# A minibinder on a phage head-tail adapter protein

The starting design is an 87-residue minibinder that sits with its fourth and fifth strands, and the loop leading into them, against a phage head-tail adapter protein from Loktanella sp. 3ANDIMAR09. All structures and effects on binding described here are computed, and experiments might show something different.

Target sequence: MLSEEIAFYPLTGNTPDAARQKTTLRAVVRIGTGDNSSVTGGTSRGWGTRLSAGKGQAHVRRSGQVIPDFRKHDKVRLVDRVGQPFFEILTVHDGPSERIVLELGAT

Starting binder: GKRYILEVDLTDVPEERRNEGHFVGAPAILRDAATGEVVREAIINDEIIFFEDPDTGNFLAVPLSALNRYAAAKAPAGSTVRREVTL

This is the structural model for those sequences.
């Protein structure tokens, strides 16, 4: 799969994290259906009813770019895709491998 | 904090989508509350509206919940909704 540009938006709560800057970087991104059909019994479809599950992954190579300090709840935007969709970082897997894996949820 | 006026143009956001909290595609403006000058512009594409400065990379973030959902849901066709926010 080819890498693409993503924009990284560091947050503390719902506000910009003053200690970290918005950046852009390259990642290999795979997005699933984005639909969560496992929701049962819900009666409300109103404001703020957003269902989010792990909908994709971003694989970030460490070499060749500056790696920001990714944290849970930060946002990424897929700037090269139609609609430039945002995703929330659900989990950061920063192990010994060459790549960092970000688990992404729909917003 | 600094006071701004958030303005969201609901022209192309159908009522049923507004009732579901889905404002994707709507233009938004952040104005200085004291001067009325446009400070930033954005297109809503998330539960948080990101108003970026393209020169610096800094951004302001306004949660979409800052809009009064009842006012947004009841706005007439072609309306712009406004809300003072402090950032």
């Amino acid at each position: 799969m080819l890498s693409e540009e993503i924009a990284f938006y560091p947050l503390t709560g719902n506000t910009p994290d003053a200690a970290r800057q918005k950046t852009t970087l390259r990642a290999v991104v795979r997005i699933g259906t984005g639909d969560n059909s496992s929701v049962t019994g819900g009666t409300s479809r109103g404001w703020g009813t957003r269902l989010s599950a792990g909908k994709g992954q971003a694989h970030v190579r460490r070499s060749g770019q500056v790696i920001p300090d990714f944290r849970k709840h930060d946002k990424v935007r897929l700037v090269d895709r139609v609609g430039q969709p945002f995703f929330e970082i659900l989990t950061v897997h920063d192990g010994p491998s060459e790549r960092i894996v970000l688990e992404l949820g729909a917003t | 904090g600094k006071r701004y006026i958030l303005e969201v143009d609901l022209t192309d956001v159908p009522e049923e989508r507004r009732n579901e909290g889905h404002f994707v595609g709507a233009p938004a403006i952040l104005r200085d509350a004291a001067t009325g000058e446009v400070v930033r512009e954005a297109i809503i594409n998330d539960e948080i509206i990101f108003f970026e400065d393209p020169d610096t990379g800094n951004f302001l973030a306004v949660p979409l919940s800052a809009l009064n959902r009842y006012a947004a849901a009841k706005a007439p066709a072609g309306s712009t909704v406004r809300r003072e926010v402090t950032l």

The binder's Phe50 and Phe59 cover a largely nonpolar patch around the target's Tyr9 and Leu11, with Ile48 and Ala61 nearby. Charged pairs flank this patch: the binder's Glu52 meets the target's Lys22 and Arg77, while its Asp46 and Glu47 meet Lys75. The binder's Asn45 lies against the target's Phe86, and its Asn58 hydrogen-bonds to Gln21.

Each mutant is made from, and compared with, the working design, meaning the best one so far. Mutations always refer to the binder.

## The loops at positions 45 and 65

Asn45→Leu is expected to hurt binding badly. In the starting design, this loop asparagine rests on the target's Phe86 and hydrogen-bonds to the backbone of Gly83 and Gln84. Leucine is similar in size but cannot make such bonds, and the mutant has no reliable docked arrangement. Losing the polar attachment may matter in this setting, although without a pose that remains an inference. The starting design stays.

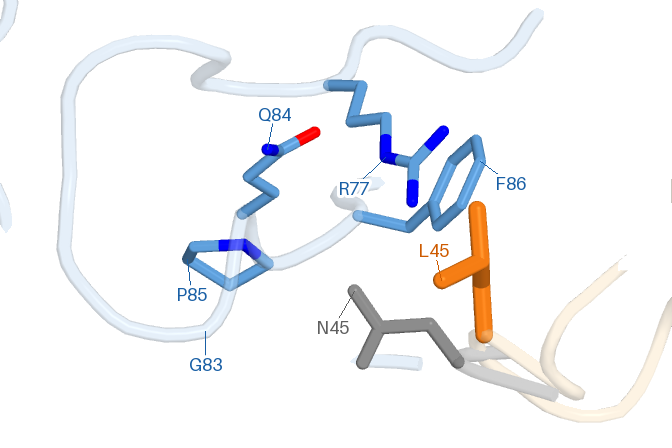
Asn45→Leu overlaid on the earlier pose near the target's Gly83, Gln84 and Phe86, with the old side chain gray, the new one orange and target residues blue. The close-ups each come from a single predicted structure, whose polar contacts are dashed; the description keeps to bonds found in a majority of the models.

Ser65→Ala is also expected to do serious harm. Ser65 lies in a loop and makes no lasting contact with the target, yet removing its hydroxyl leaves the placement of the binder uncertain. The contacts do not explain this result, and serine is retained.

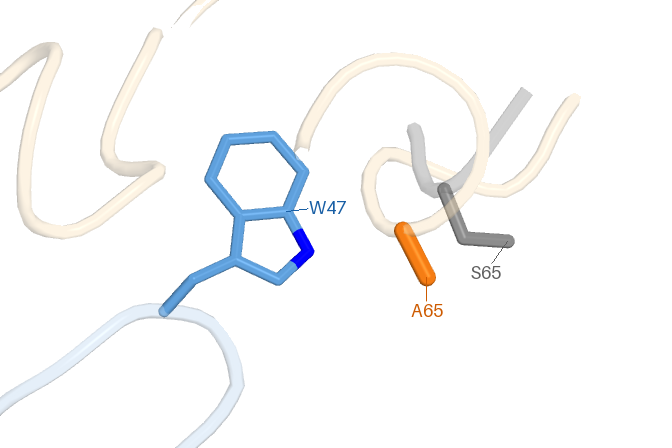
Ser65→Ala overlaid on the earlier pose, with the target's Trp47.

## The fourth strand and the loop before it

Ile48→Leu is expected to help. Isoleucine, on the fourth strand, touches the target's Asn14; leucine keeps that contact and also reaches Leu11. The residues are isomers, but leucine branches one carbon farther from the backbone, which probably puts its methyl groups within reach of the nonpolar patch. This mutant becomes the working design.

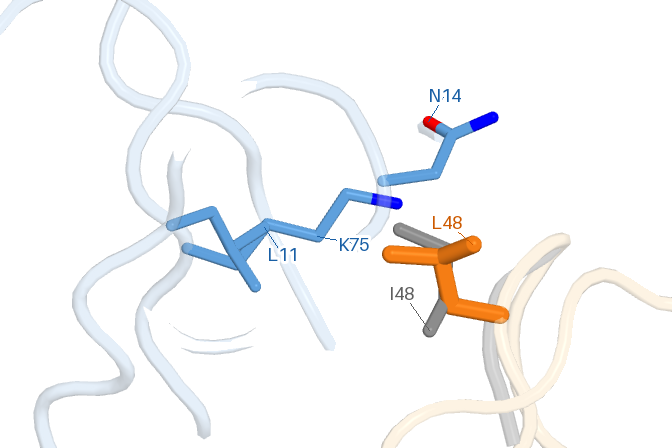
Ile48→Leu beside the target's Leu11, Asn14 and Lys75.

With Leu48 in place, Asn45→Leu is again expected to hurt severely. The asparagine still binds the backbone of the target's Gly83 and Gln84 and leans on Phe86, whereas the leucine mutant finds no dependable pose. The added packing at position 48 does not rescue it, so Asn45 remains.

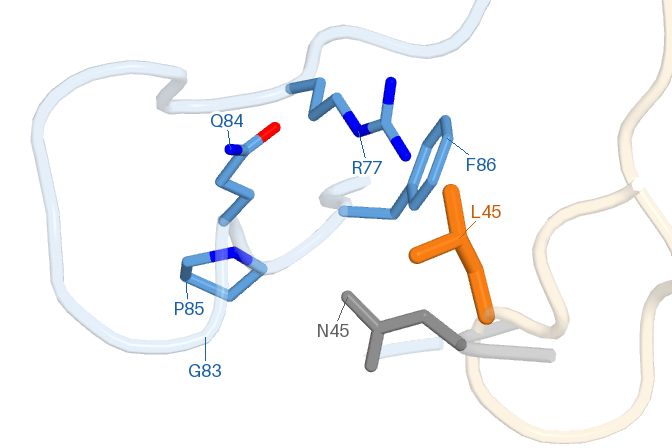
Asn45→Leu in the Leu48 design, overlaid on the earlier pose near the target's Gly83, Gln84 and Phe86.

For Leu48→Tyr, the expectation is that binding is badly hurt. Leucine fits against the target's Leu11 and Asn14, but with tyrosine the complex cannot be modelled with confidence. A long, rigid ring with a polar tip may be a poor match for a space that suits a compact aliphatic group. Leucine stays.

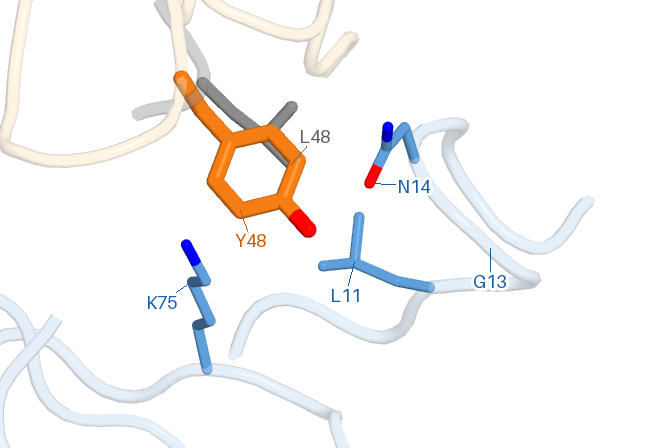
Leu48→Tyr overlaid on the earlier pose among the target's Leu11, Asn14 and Lys75.

Asp46→Thr is expected to hurt. The loop aspartate lies against the target's Lys75 and Phe86, forms a salt bridge with Lys75 and hydrogen-bonds to Thr107. Threonine preserves the Phe86 contact and the Thr107 bond but no longer engages Lys75. A hydroxyl can evidently take over hydrogen bonding here, so the lost charge pairing and packing with the lysine are the likely cost. The mutation is dropped.

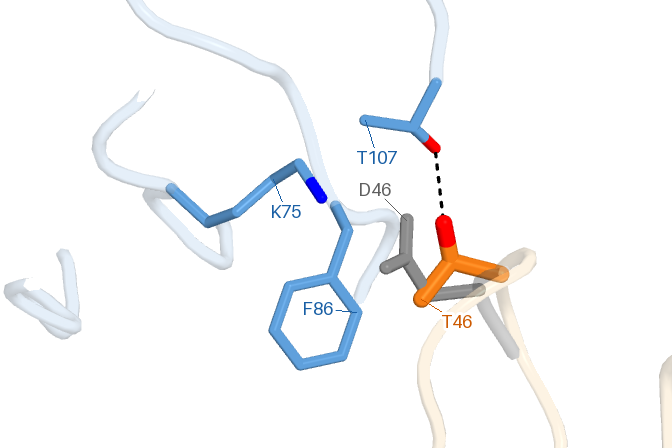
Asp46→Thr with the target's Lys75, Phe86 and Thr107.

## The faces around Tyr9 and Phe86

Phe59→Tyr is expected to hurt binding as well. From the fifth strand, the phenylalanine nestles among the target's Tyr9, Pro10, Leu11, Pro16 and Lys22. Tyrosine gains a hydrogen bond to the Pro10 backbone but gives up packing on Pro10 and Leu11, and the binder's Phe50 also loses touch with Leu11. Accommodating the hydroxyl seems to loosen the nonpolar cluster by more than the new bond repays. Phe59 is kept.

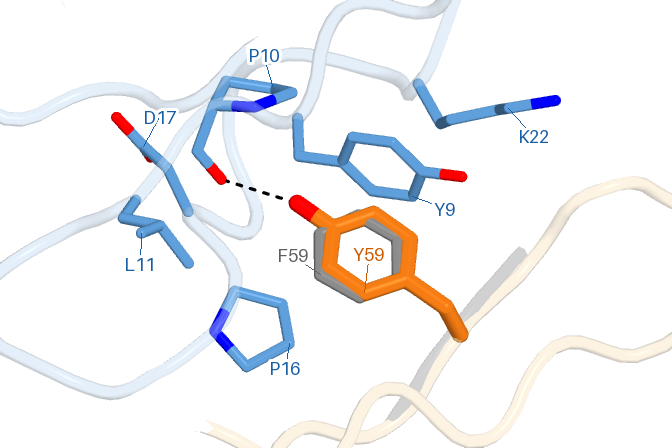
Phe59→Tyr among the target's Tyr9, Pro10, Leu11, Pro16 and Lys22.

The combination of Asn45→Gln, Leu48→Pro and Phe59→His is expected to hurt greatly. No credible pose remains to compare with the old contacts around the target's Phe86, Leu11 and Tyr9. Glutamine lengthens the amide side chain, proline removes a backbone NH from a strand, and histidine puts a smaller, polar ring into the nonpolar patch. Any of these could contribute, and the mutant does not separate them. None is carried forward.

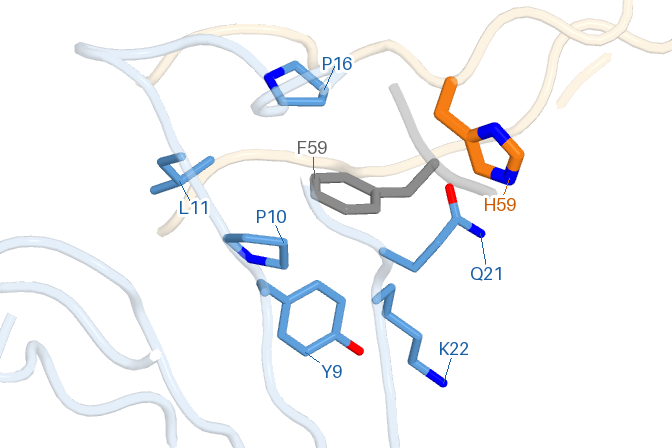
Phe59→His from the triple mutant, overlaid on the earlier pose near the target's Tyr9, Pro10, Leu11 and Pro16.

Glu52→Trp is expected to hurt binding heavily. On the fourth strand, the glutamate both packs against and hydrogen-bonds to the target's Tyr9, while pairing its charge with Lys22 and Arg77. The tryptophan mutant cannot be placed reliably. A bulky, neutral ring cannot form those salt bridges and may also crowd the site, so glutamate stays.

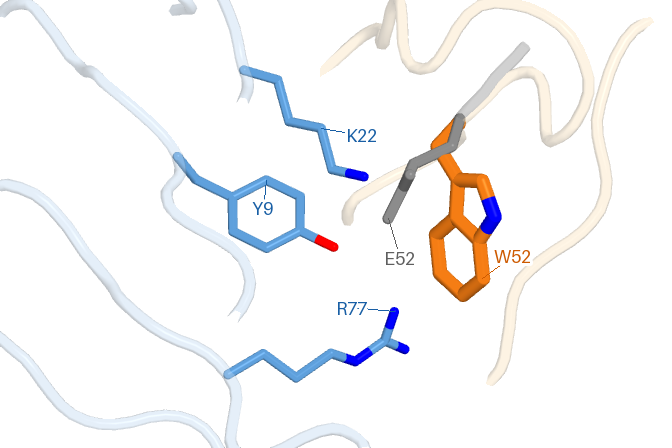
Glu52→Trp overlaid on the earlier pose beside the target's Tyr9, Lys22 and Arg77.

Asp46→Ser is expected to hurt, and by a wide margin. Of the aspartate's partners on the target, serine keeps only Phe86, losing both Lys75 and the hydrogen bond to Thr107. Threonine held on to that bond and fared less poorly. Together, these mutants suggest that the charge pairing and the hydrogen bond each contribute, and Asp46, which supplies both, is retained.

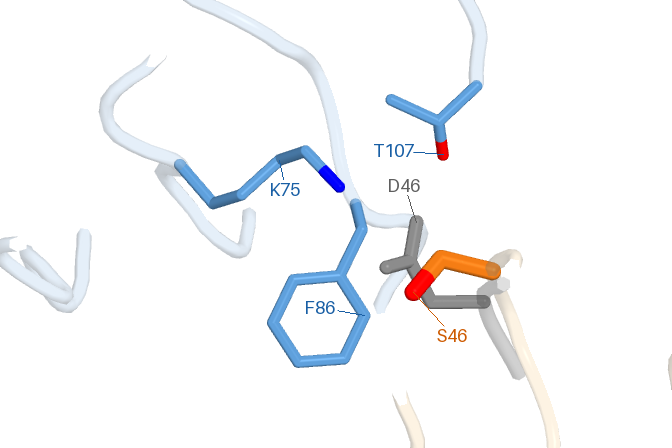
Asp46→Ser with the target's Lys75, Phe86 and Thr107.

Asn45→Asp is expected to hurt. Aspartate still rests on the target's Phe86 and gains a salt bridge with Arg77, but the hydrogen bonds to the Gly83 and Gln84 backbone disappear. Unlike an amide, a carboxylate cannot donate hydrogen bonds, and it is costly to strip of water. The new ion pair apparently does not cover these costs, perhaps because the binder's Glu52 already pairs with Arg77. The working design is unchanged.

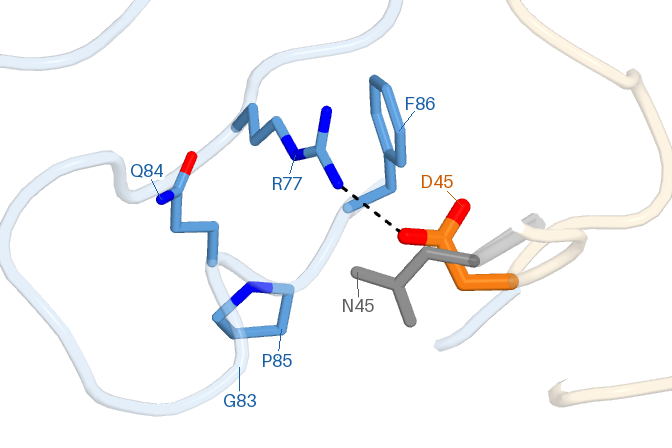
Asn45→Asp near the target's Arg77, Gly83, Gln84 and Phe86.

## The margins near Pro16 and Lys75

Leu60→Phe is expected to make little difference. Either side chain at this fifth-strand position only grazes the target's Pro16, so the larger ring finds little new surface to cover. The binder's Leu48 loses its contact with Leu11 in this mutant, without a clear overall penalty. Leu60 remains.

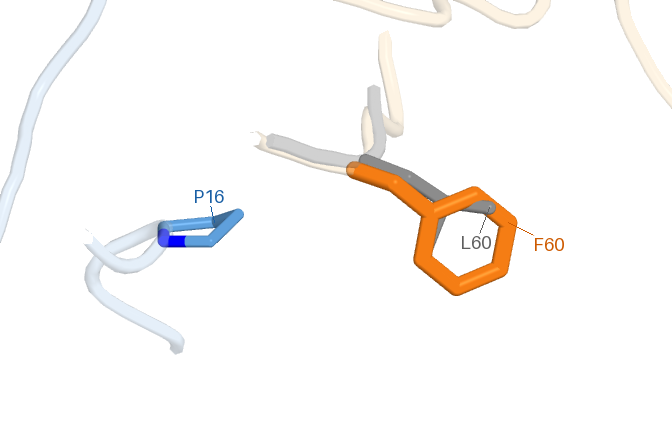
Leu60→Phe near the target's Pro16.

Glu47→Tyr is expected to hurt substantially. The loop glutamate forms a salt bridge with the target's Lys75, whereas tyrosine lies against Thr107 instead. Other contacts go too: the binder's Asn45 loses its bond to the Gly83 backbone, and both Leu48 and Phe50 lose Leu11. The ring appears to disturb the seating of the loop and the adjoining strand, beyond simply abandoning the lysine. It is not adopted.

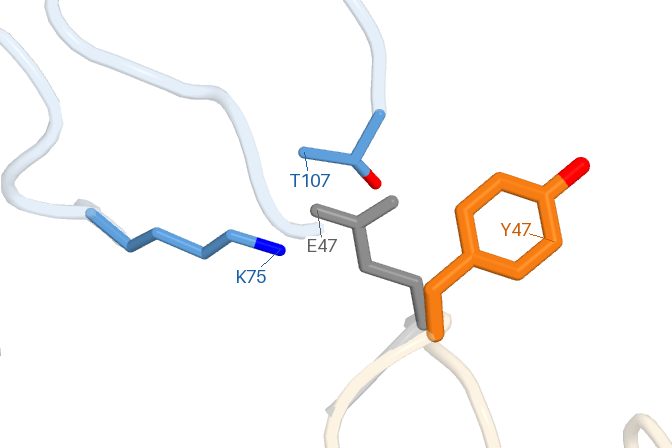
Glu47→Tyr with the target's Lys75 and Thr107.

Leu48→Ala is likewise expected to hurt a great deal. A lone methyl group is probably too short to reach the target's Leu11 and Asn14 as leucine does, and the mutant has no well-defined pose. Taken with the isoleucine and tyrosine results, this points to a site selective for both size and shape. Leu48 stays.

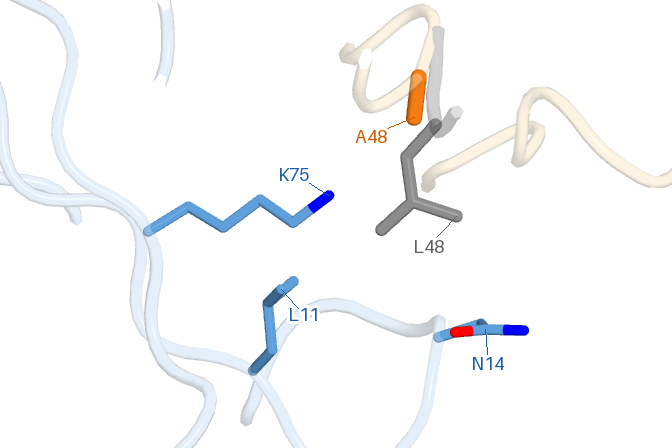
Leu48→Ala overlaid on the earlier pose near the target's Leu11, Asn14 and Lys75.

## The polar rim and the Phe86 loop

Together, Ile43→Thr, Glu47→Asn and Glu52→Asp are expected to help. Position 43, on the third strand, has no persistent target contact before or after. Asn47 replaces the salt bridge to the target's Lys75 with a hydrogen bond. The shorter Asp52 keeps the packing and hydrogen bond with Tyr9 and the salt bridge with Arg77, and now packs against Lys22 rather than pairing with its charge.

In the starting design Glu47 lay near the target's Glu88, so a neutral residue may relieve some repulsion. No mutation can be credited individually, however, and all three enter the working design.

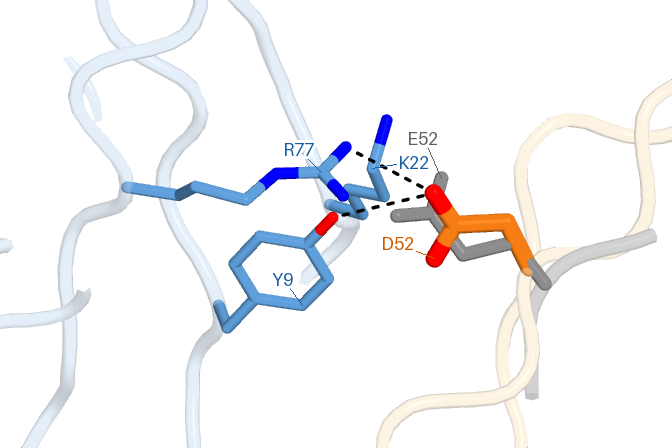
Glu52→Asp from the triple mutant, beside the target's Tyr9, Lys22 and Arg77.

In this background, Asn45→Leu is expected to help. Leucine gives up the hydrogen bonds to the target's Gly83 and Gln84 but keeps the contact with Phe86, whose ring suits a nonpolar partner. Elsewhere, the binder's Gly57 gains a backbone-to-backbone hydrogen bond with the target's Lys22.

The same mutation was strongly unfavorable twice before, so its effect depends on the rest of the binder. Perhaps the changes at positions 43, 47 and 52 let the complex settle without the asparagine's bonds, though which of them matters is unresolved. Leu45 is carried forward.

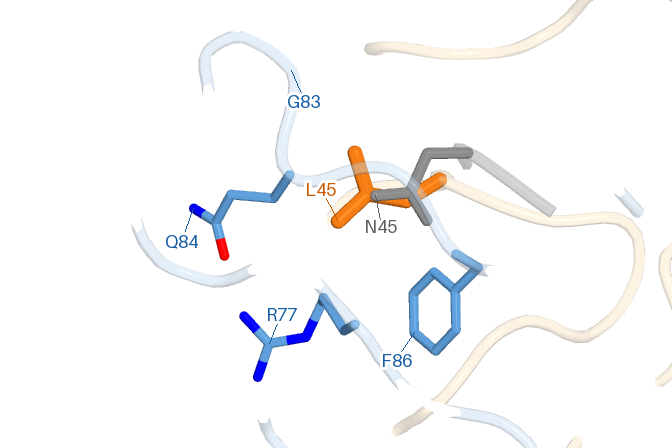
Asn45→Leu in the design carrying Thr43, Asn47 and Asp52, near the target's Gly83, Gln84 and Phe86.

## The whole interface

This last mutant is the best design overall, with a confidently modelled interface and predicted binding far better than at the start. It carries Ile43→Thr, Asn45→Leu, Glu47→Asn, Ile48→Leu and Glu52→Asp.

Final binder: GKRYILEVDLTDVPEERRNEGHFVGAPAILRDAATGEVVREATILDNLIFFDDPDTGNFLAVPLSALNRYAAAKAPAGSTVRREVTL

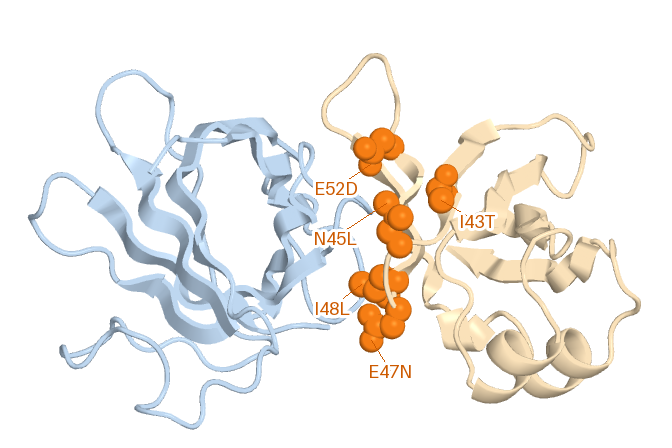
The final complex, with the target pale blue, the binder pale orange and the side chains that differ from the start as orange spheres.

The predictions favor a closely fitted nonpolar center. The binder's Phe59 and Leu48 cover the target's Leu11 and its neighbors, together with Phe50, which was never varied. Position 59 does better with phenylalanine than tyrosine, and position 48 with leucine than isoleucine, alanine or tyrosine.

Around that center, they favor short polar side chains facing the target's basic residues: Asp46 for Lys75 and Thr107, Asn47 for Lys75, and Asp52 for Tyr9, Arg77 and Lys22, with which it again forms a salt bridge in the final model. The support for Asn47 and Asp52 comes only as a set with Thr43. Against the target's Phe86, leucine is preferred at position 45 once that set is present, and asparagine before then.

The predictions argue against bulky rings at positions 47, 48 and 52, small hydroxyl residues at 46, aspartate at 45 and alanine at 65. On this target, a new hydrogen bond or salt bridge tends not to pay when it displaces packing or bonds already in place.